The target was cobalt-precorrin 5A hydrolase from Pseudomonas, or possibly one domain of it: MSDAGNRPILVIGLGCQRGCPASVLQGLIEVCLLEHGLSVRDISALASIDSKSNEAGLLELAEHMRLPLMFFSADELKIVESQLSHRSATAFAHTGCHGVAESAALVMVSRLSNGSSSLLIERRKSSCATFALATGIAA

The starting design was a 65-residue minibinder: PRYNVLISAMVKDKNGEQLVYAFTPEREPDEQKETYPAYLSYPDENGKMRLVKFEIPREELERLQ

Co-folded model of the target and the binder:
């Protein structure tokens, strides 16, 4: 088993209700990463939908984690809709996207790689937040 | 120190205050390389996030962190 060069790119995608605290988001992230043997140190970026671009909890989280936080439009997220593990009519009604967390993670990885991305951790939910993790190989 | 975010800045545009980043996709890039891929992230005029890839010399990456 040898490391031939680069580690994979890992992007956390996040969805949240209005006013979701950064602590709830962070707790969900920590539980999900721990369950999969991962560390925040392994993460390249955070991603979400542009309708959440003014959510204080997301912005505070990104600052605390010292990770870039990227926002994508519903139209951009739609491109990876076929790759979703879960489709949500409720999420679609609210955001125009069937799965914000999974979609944002997949799109961001695709942008950082050679256009390929896949889910490593499927959607996980807590009280006001959703999490997903996507992976790819850096271009 | 972390290599993900190298520089961040708050800029104002017609869509409000937006964060601009320069970052590396990996924290521990291949030590044998003399340059590393990095990205500049910024919102366009419609608020859509854009990424511009550039190469940063290893010595500059190490100087920043």
């Amino acid at each position: 088993m040898s490391d031939a060069g680069n580690r994979p790119i890992l992007v956390i995608g996040l969805g949240c209700q209005r006013g979701c605290p950064a602590s709830v988001l962070q707790g969900l992230i920590e539980v999900c990463l721990l369950e999969h043997g991962l560390s925040v140190r392994d993460i390249s970026a955070l991603a979400s939908i542009d309708s959440k671009s003014n959510e204080a909890g997301l912005l505070e989280l990104a600052e605390h984690m010292r990770l870039p936080l990227m926002f994508f439009s519903a139209d951009e997220l739609k491109i990876v809709e076929s790759q979703l593990s879960h489709r949500s009519a409720t999420a679609f009604a609210h955001t125009g996207c069937h799965g914000v967390a999974e979609s944002a993670a997949l799109v961001m990885v695709s942008r950082l790689s050679n256009g390929s991305s896949s889910l490593l951790i499927e959607r996980r939910k807590s009280s006001c937040a959703t999490f997903a993790l996507a992976t790819g190989i850096a271009a | 120190p972390r290599y993900n975010v190298l520089i961040s800045a708050m800029v104002k545009d017609k869509n409000g205050e937006q964060l601009v980043y320069a970052f590396t996709p990996e924290r521990e890039p291949d030590e044998q390389k003399e340059t590393y891929p990095a990205y500049l992230s910024y919102p366009d005029e419609n608020g859509k996030m854009r990424l511009v890839k550039f190469e940063i010399p290893r010595e500059e990456l190490e100087r920043l962190q």

The binder laid its strands across a largely hydrophobic patch formed by the target's Leu67, Pro68, Leu69 and Met70, together with Leu112 on a nearby helix. The target's Arg41 and Ser44 lay at one edge of this site and its Glu76 at another. All structures and effects on binding were computed rather than measured. Each variant was made from, and compared with, the best design so far, called the baseline.

The first variant, N4M/Y21L, changed binder Asn4 in the first strand, which rested against target Leu67, and binder Tyr21 in the second, which touched target Pro68 and hydrogen-bonded to the backbone of Leu69. Compared with the baseline, the pair was predicted to reduce affinity. The variant could not be placed reliably on the target, so its contacts were unknown. Leucine's side chain cannot form a hydrogen bond, which may have mattered, but either substitution could have been responsible.

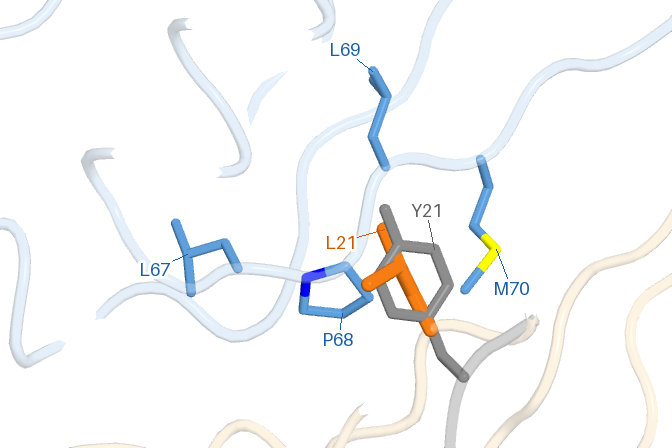
Y21L laid onto the baseline pose near target Leu67 to Met70, with the old side chain gray, the new one orange and target residues blue. Dashes in these pictures mark polar contacts in a single prediction; some don't hold up in repeat predictions, and the text doesn't count them.

Y21V/K53M replaced the same tyrosine along with binder Lys53, a fourth-strand residue that only grazed target Ala139. Introduced into the binder, these substitutions compromised the predicted affinity. No dependable pose emerged. Valine is short and nonpolar, so it probably could not stand in for tyrosine at the target backbone, although its effect was not separated from that of K53M.

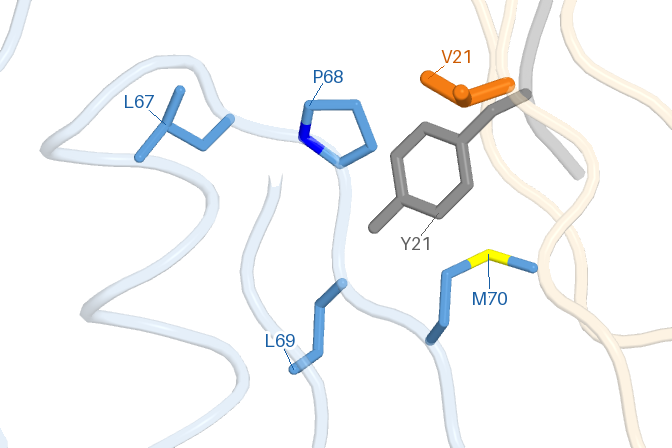
Y21V beside target Leu67, Pro68, Leu69 and Met70.

R2S/P25W altered binder Arg2, a loop residue that brushed target Arg41, and binder Pro25 in the second strand, which made a backbone hydrogen bond with target Ser44. This variant's modelled affinity seemed lower than the baseline's. Its position on the target was uncertain. Exchanging proline for tryptophan adds bulk and frees the backbone, while serine removes arginine's charge and reach, and either change might have unsettled this edge.

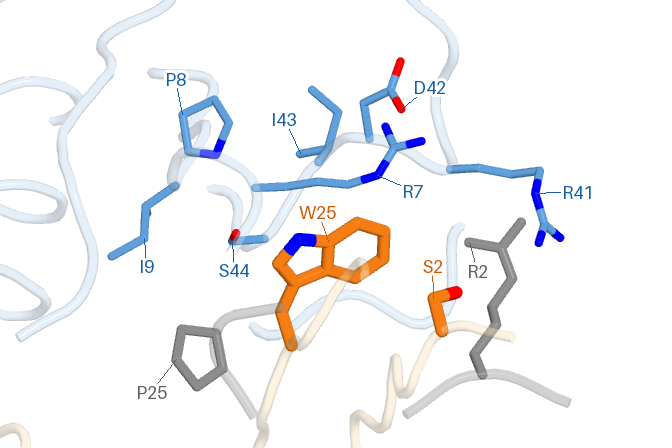
R2S/P25W laid onto the baseline pose near target Arg7, Arg41 and Ser44.

S41E/M49W changed binder Ser41 and Met49, in the third and fourth strands, both of which lay against target Met70. Relative to the baseline, the pair was expected to weaken binding. There was no trustworthy pose to inspect, but a carboxylate and a large ring may have been hard to accommodate around one methionine.

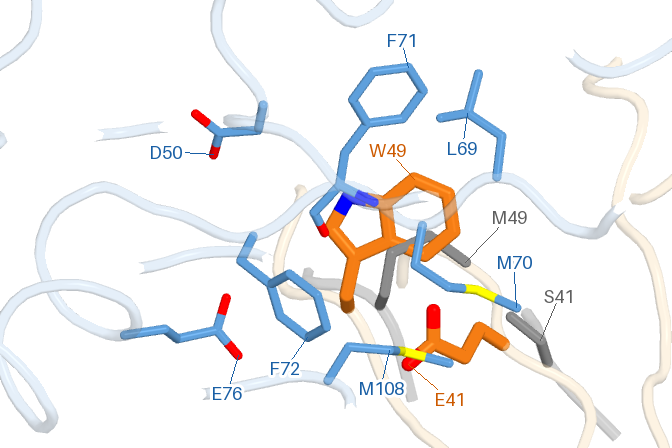
S41E/M49W laid onto the baseline pose around target Met70, Phe72 and Glu76.

N4V/M49S replaced binder Asn4, next to target Leu67, and binder Met49, next to target Met70. Together the substitutions gave a greatly improved predicted affinity, and both were carried forward in a new baseline. The binder shifted on the target. Val4 had no steady contact, whereas Ser49 sat against target Phe72, formed backbone hydrogen bonds with Glu76 and Arg111, and made a further hydrogen bond to Glu76. Binder Pro25 and Arg27 let go of target Ser44 and Arg41, while binder Pro1 and Tyr3 engaged Ser44 and binder Arg2 reached target Leu67. A small polar residue at position 49 plausibly let the strand approach more closely, but valine favors strand structure and may also have contributed.

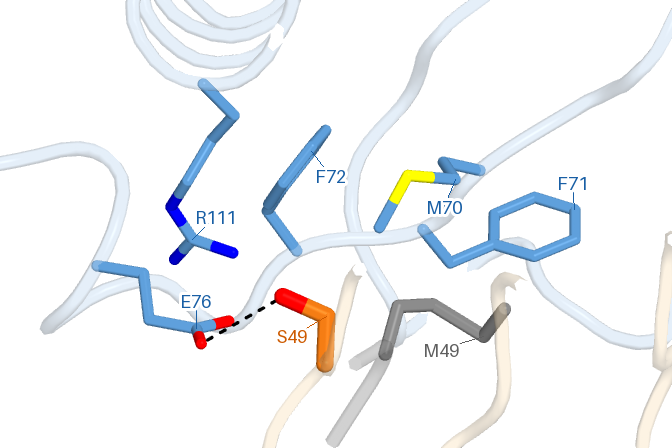
M49S among target Met70, Phe72, Glu76 and Arg111.

R2K changed binder Arg2, which now lay against target Arg41 and Leu67 and hydrogen-bonded to the backbone of Met65. The variant's computed affinity appeared lower than that of the new baseline. Lys2 kept only the Leu67 contact. Since both residues are positive, the loss suggested that arginine's longer reach and flat, hydrogen-bonding guanidinium group mattered beyond charge alone.

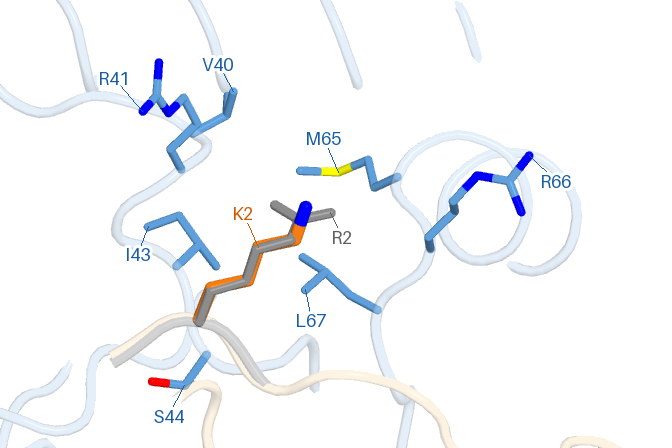
R2K near target Arg41, Met65 and Leu67.

Y21I replaced binder Tyr21, which in the shifted pose rested on target Pro68 and Leu69. Compared with the baseline, it was predicted to reduce affinity sharply. Ile21 touched only Pro68. Elsewhere, binder Leu19, Phe23 and Lys48 gained contacts, but binder Tyr3 and Leu51 lost target Leu112, and binder Arg2 lost target Arg41. A branched, purely nonpolar side chain may have suited the backbone around Leu69 poorly, with effects that spread across the interface.

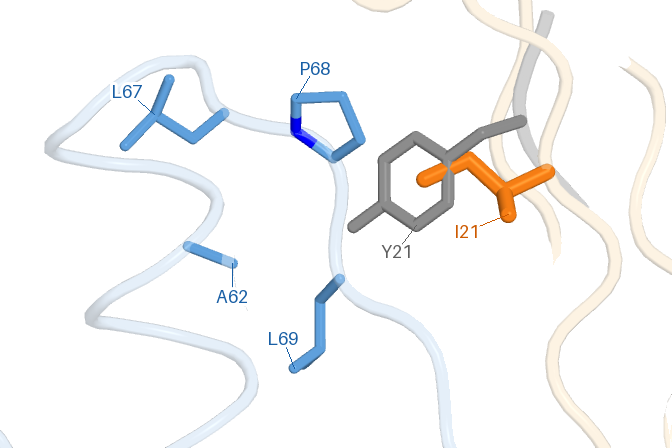
Y21I beside target Leu67, Pro68 and Leu69.

Y3S/S49Q changed binder Tyr3, a first-strand residue spanning target Ser44, Pro68 and Leu112, and binder Ser49, which met target Phe72, Glu76 and Arg111. In the binder, this pair left the predicted affinity severely compromised. No convincing complex was obtained. Removing the ring could have left a gap, and glutamine could have crowded the space serine occupied, but the two effects could not be told apart.

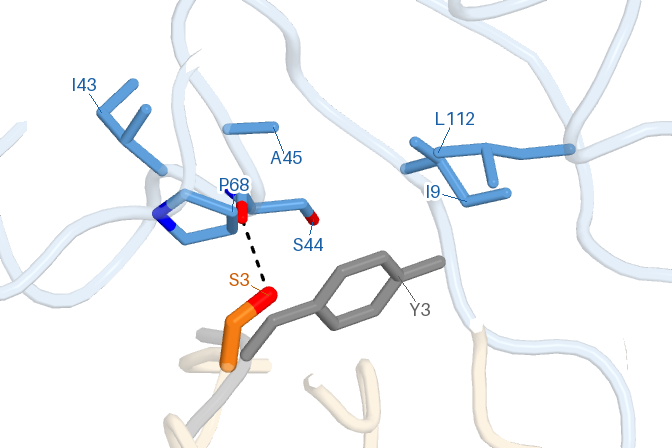
Y3S near target Ser44, Pro68 and Leu112.

Y39E replaced binder Tyr39, which leaned from the third strand onto target Leu112. This variant's modelled affinity seemed far lower than the baseline's. Although its pose was unresolved, a likely cause was that glutamate offers leucine little nonpolar surface and is costly to withdraw from water.

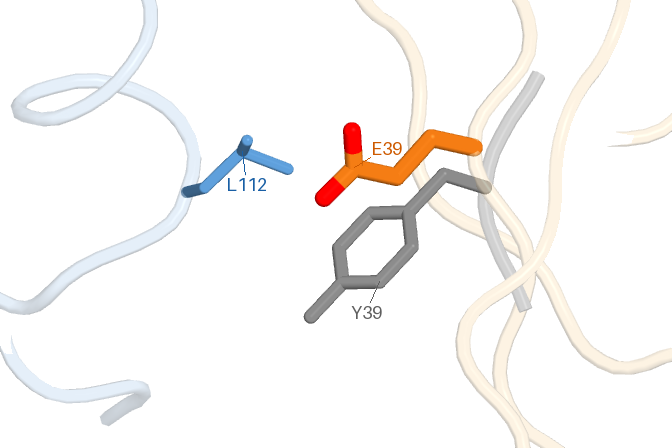
Y39E laid onto the baseline pose beside target Leu112.

F23W/S49R altered binder Phe23, which covered target Pro68 and Leu112 from the second strand, and binder Ser49, with its hydrogen bonds to target Glu76 and Arg111. Against the baseline, the pair was expected to weaken binding greatly. The binder had no reliable placement. Both substitutions added bulk at close contacts, and any attraction between the new arginine and Glu76 may have been offset by nearby Arg111.

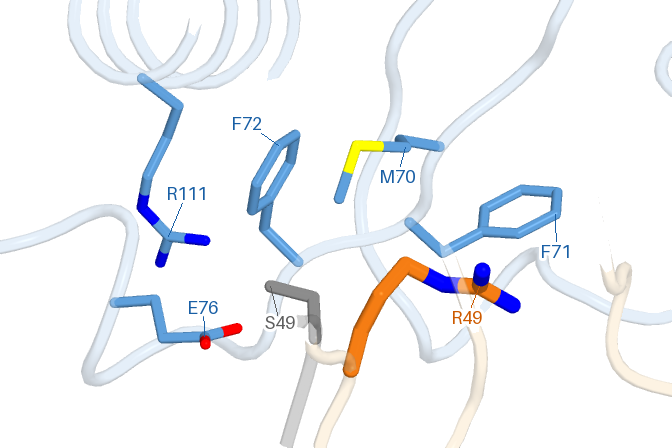
S49R laid onto the baseline pose near target Phe72, Glu76 and Arg111.

Y21L, now made alone, removed the binder ring that lay on target Pro68 and Leu69. The substitution gave a heavily compromised predicted affinity. No contacts could be assigned with confidence. Taken with isoleucine and valine, this result suggested that hydrophobicity alone was not enough at position 21.

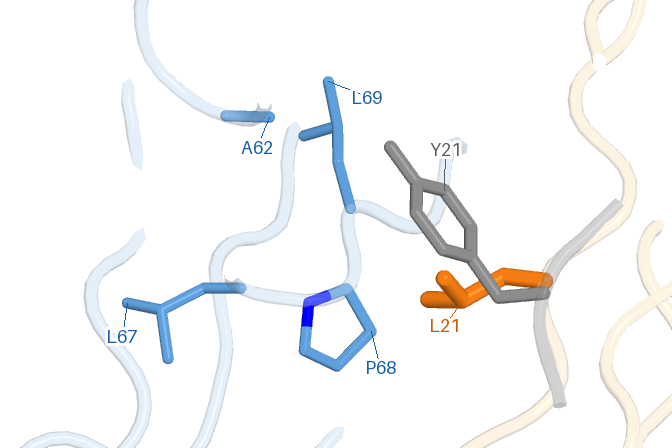
Y21L laid onto the baseline pose near target Ala62, Pro68 and Leu69.

R2L put leucine in place of the binder arginine that contacted target Arg41, Met65 and Leu67. The variant's computed affinity appeared much lower than the baseline's. Its binding geometry remained uncertain. Leucine might have suited Leu67, but its side chain could not replace the hydrogen bond to Met65 and was probably a poor match for this partly polar edge.

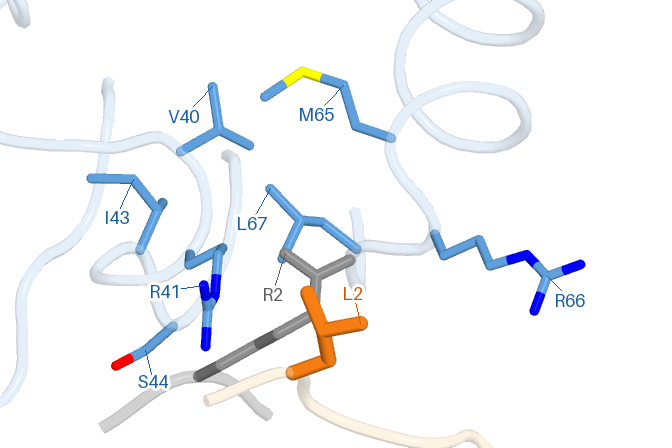
R2L near target Arg41, Met65 and Leu67.

R2E reversed the charge of that same binder residue, next to target Arg41. Compared with the baseline, it was predicted to reduce affinity steeply. A salt bridge to Arg41 might have looked attractive, yet no credible pose formed. Glutamate cannot donate a hydrogen bond to a backbone carbonyl, so the nearest charge was perhaps a poor guide to what this position needed.

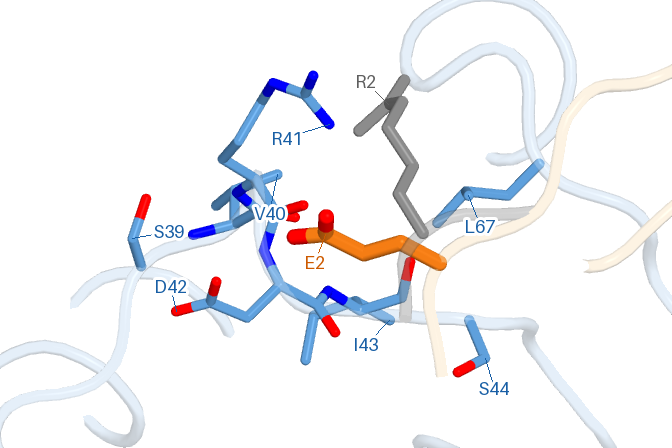
R2E laid onto the baseline pose near target Arg41, Asp42 and Leu67.

E26R reversed the charge of binder Glu26, a loop residue in only glancing contact with target Ala4 and Arg41. Introduced into the binder, it severely compromised the modelled affinity. The variant could not be positioned reliably, and such light contacts did not explain so large a loss. Longer-range repulsion from Arg41 was one possibility.

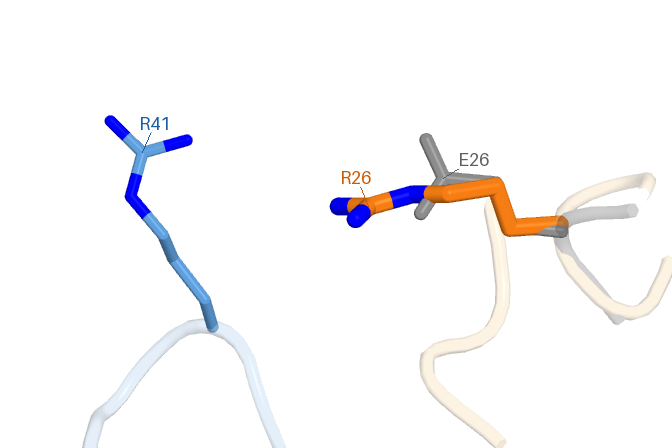
E26R near target Arg41.

Y21Q exchanged binder Tyr21, on target Pro68 and Leu69, for glutamine. The variant's predicted affinity was higher than the baseline's, and Y21Q joined N4V/M49S in a new baseline. Gln21 hydrogen-bonded to the backbone of Leu69, and binder Leu19 came to rest on that same target residue, while binder Arg2 lost its contact with target Leu67. Glutamine and tyrosine both carry a polar group at the end of a long side chain, which leucine, isoleucine and valine lack. Reaching the target backbone with such a group therefore seemed more useful here than nonpolar bulk.

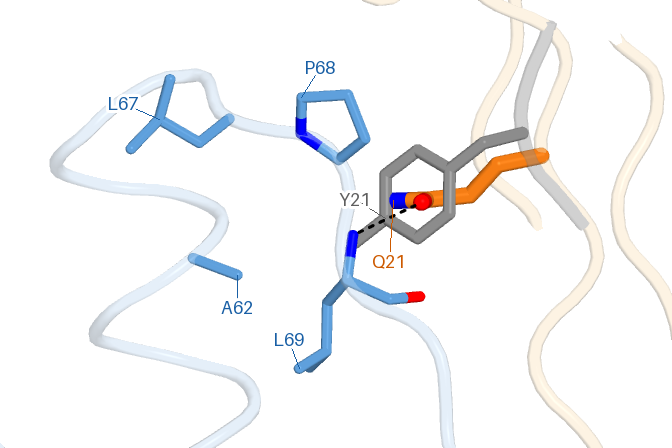
Y21Q beside target Leu67, Pro68 and Leu69.

E17R reversed the charge of binder Glu17, a second-strand residue that skimmed target Asn54. Compared with the baseline, it was predicted to leave affinity about the same, and it was not kept. Arg17 made the same marginal contact, suggesting that charge mattered little at this part of the rim.

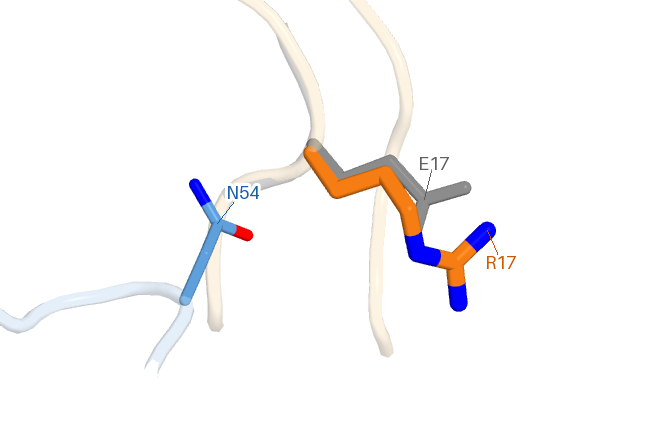
E17R near target Asn54.

V5A shortened binder Val5, which sat in the first strand against target Leu67 and Pro68. The substitution gave a greatly compromised computed affinity. Ala5 scarcely reached Pro68, and the binder shifted. Its Ser41 lost target Met70, and its Ser49 lost target Phe72 and the backbone hydrogen bond to Glu76. New contacts from binder Gln21, Lys48 and Ser49, including a salt bridge from Lys48 to target Glu76, did not compensate. Valine's two methyl groups probably helped seat the whole sheet.

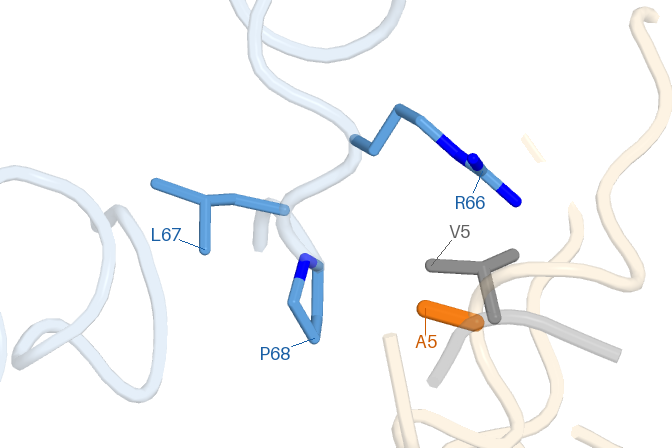
V5A beside target Arg66, Leu67 and Pro68.

The best design overall carried N4V/Y21Q/M49S, had a confidently modelled interface, and was predicted to bind far better than the start: PRYVVLISAMVKDKNGEQLVQAFTPEREPDEQKETYPAYLSYPDENGKSRLVKFEIPREELERLQ

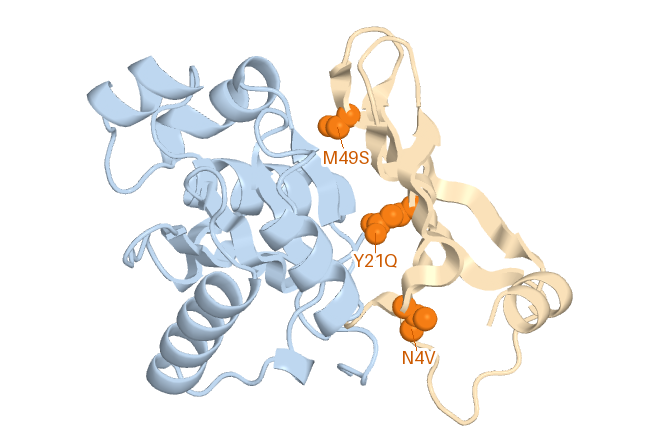
The final complex, with the target pale blue, the binder pale orange and the side chains of N4V/Y21Q/M49S as orange spheres.

For this target, the predictions favored a binder that covered the hydrophobic patch with closely fitting side chains. Binder Val5 lay on target Leu67 and Pro68, the aromatic Tyr3 and Phe23 spanned target Pro68 and Leu112, and binder Tyr39 and Leu51 also met Leu112. Of these, only Val5 and Tyr39 were tested by single substitutions. Binder Leu19 and Ser41 extended the cover to target Leu69 and Met70, respectively.

Around that patch, the predictions favored well-placed polar groups: glutamine at binder position 21 to reach the backbone of target Leu69, arginine at position 2 despite the like charge of target Arg41, and probably a small serine at position 49 near target Glu76, though that residue was only ever changed with a partner. Binder Lys48 added a salt bridge to target Asp75. The predictions argued against aliphatic residues at binder position 21, trimming Val5 to alanine, placing glutamate at position 39, replacing Arg2 and reversing the charge of Glu26. Less certainly, they also argued against adding bulk at positions 23, 25, 41 and 49.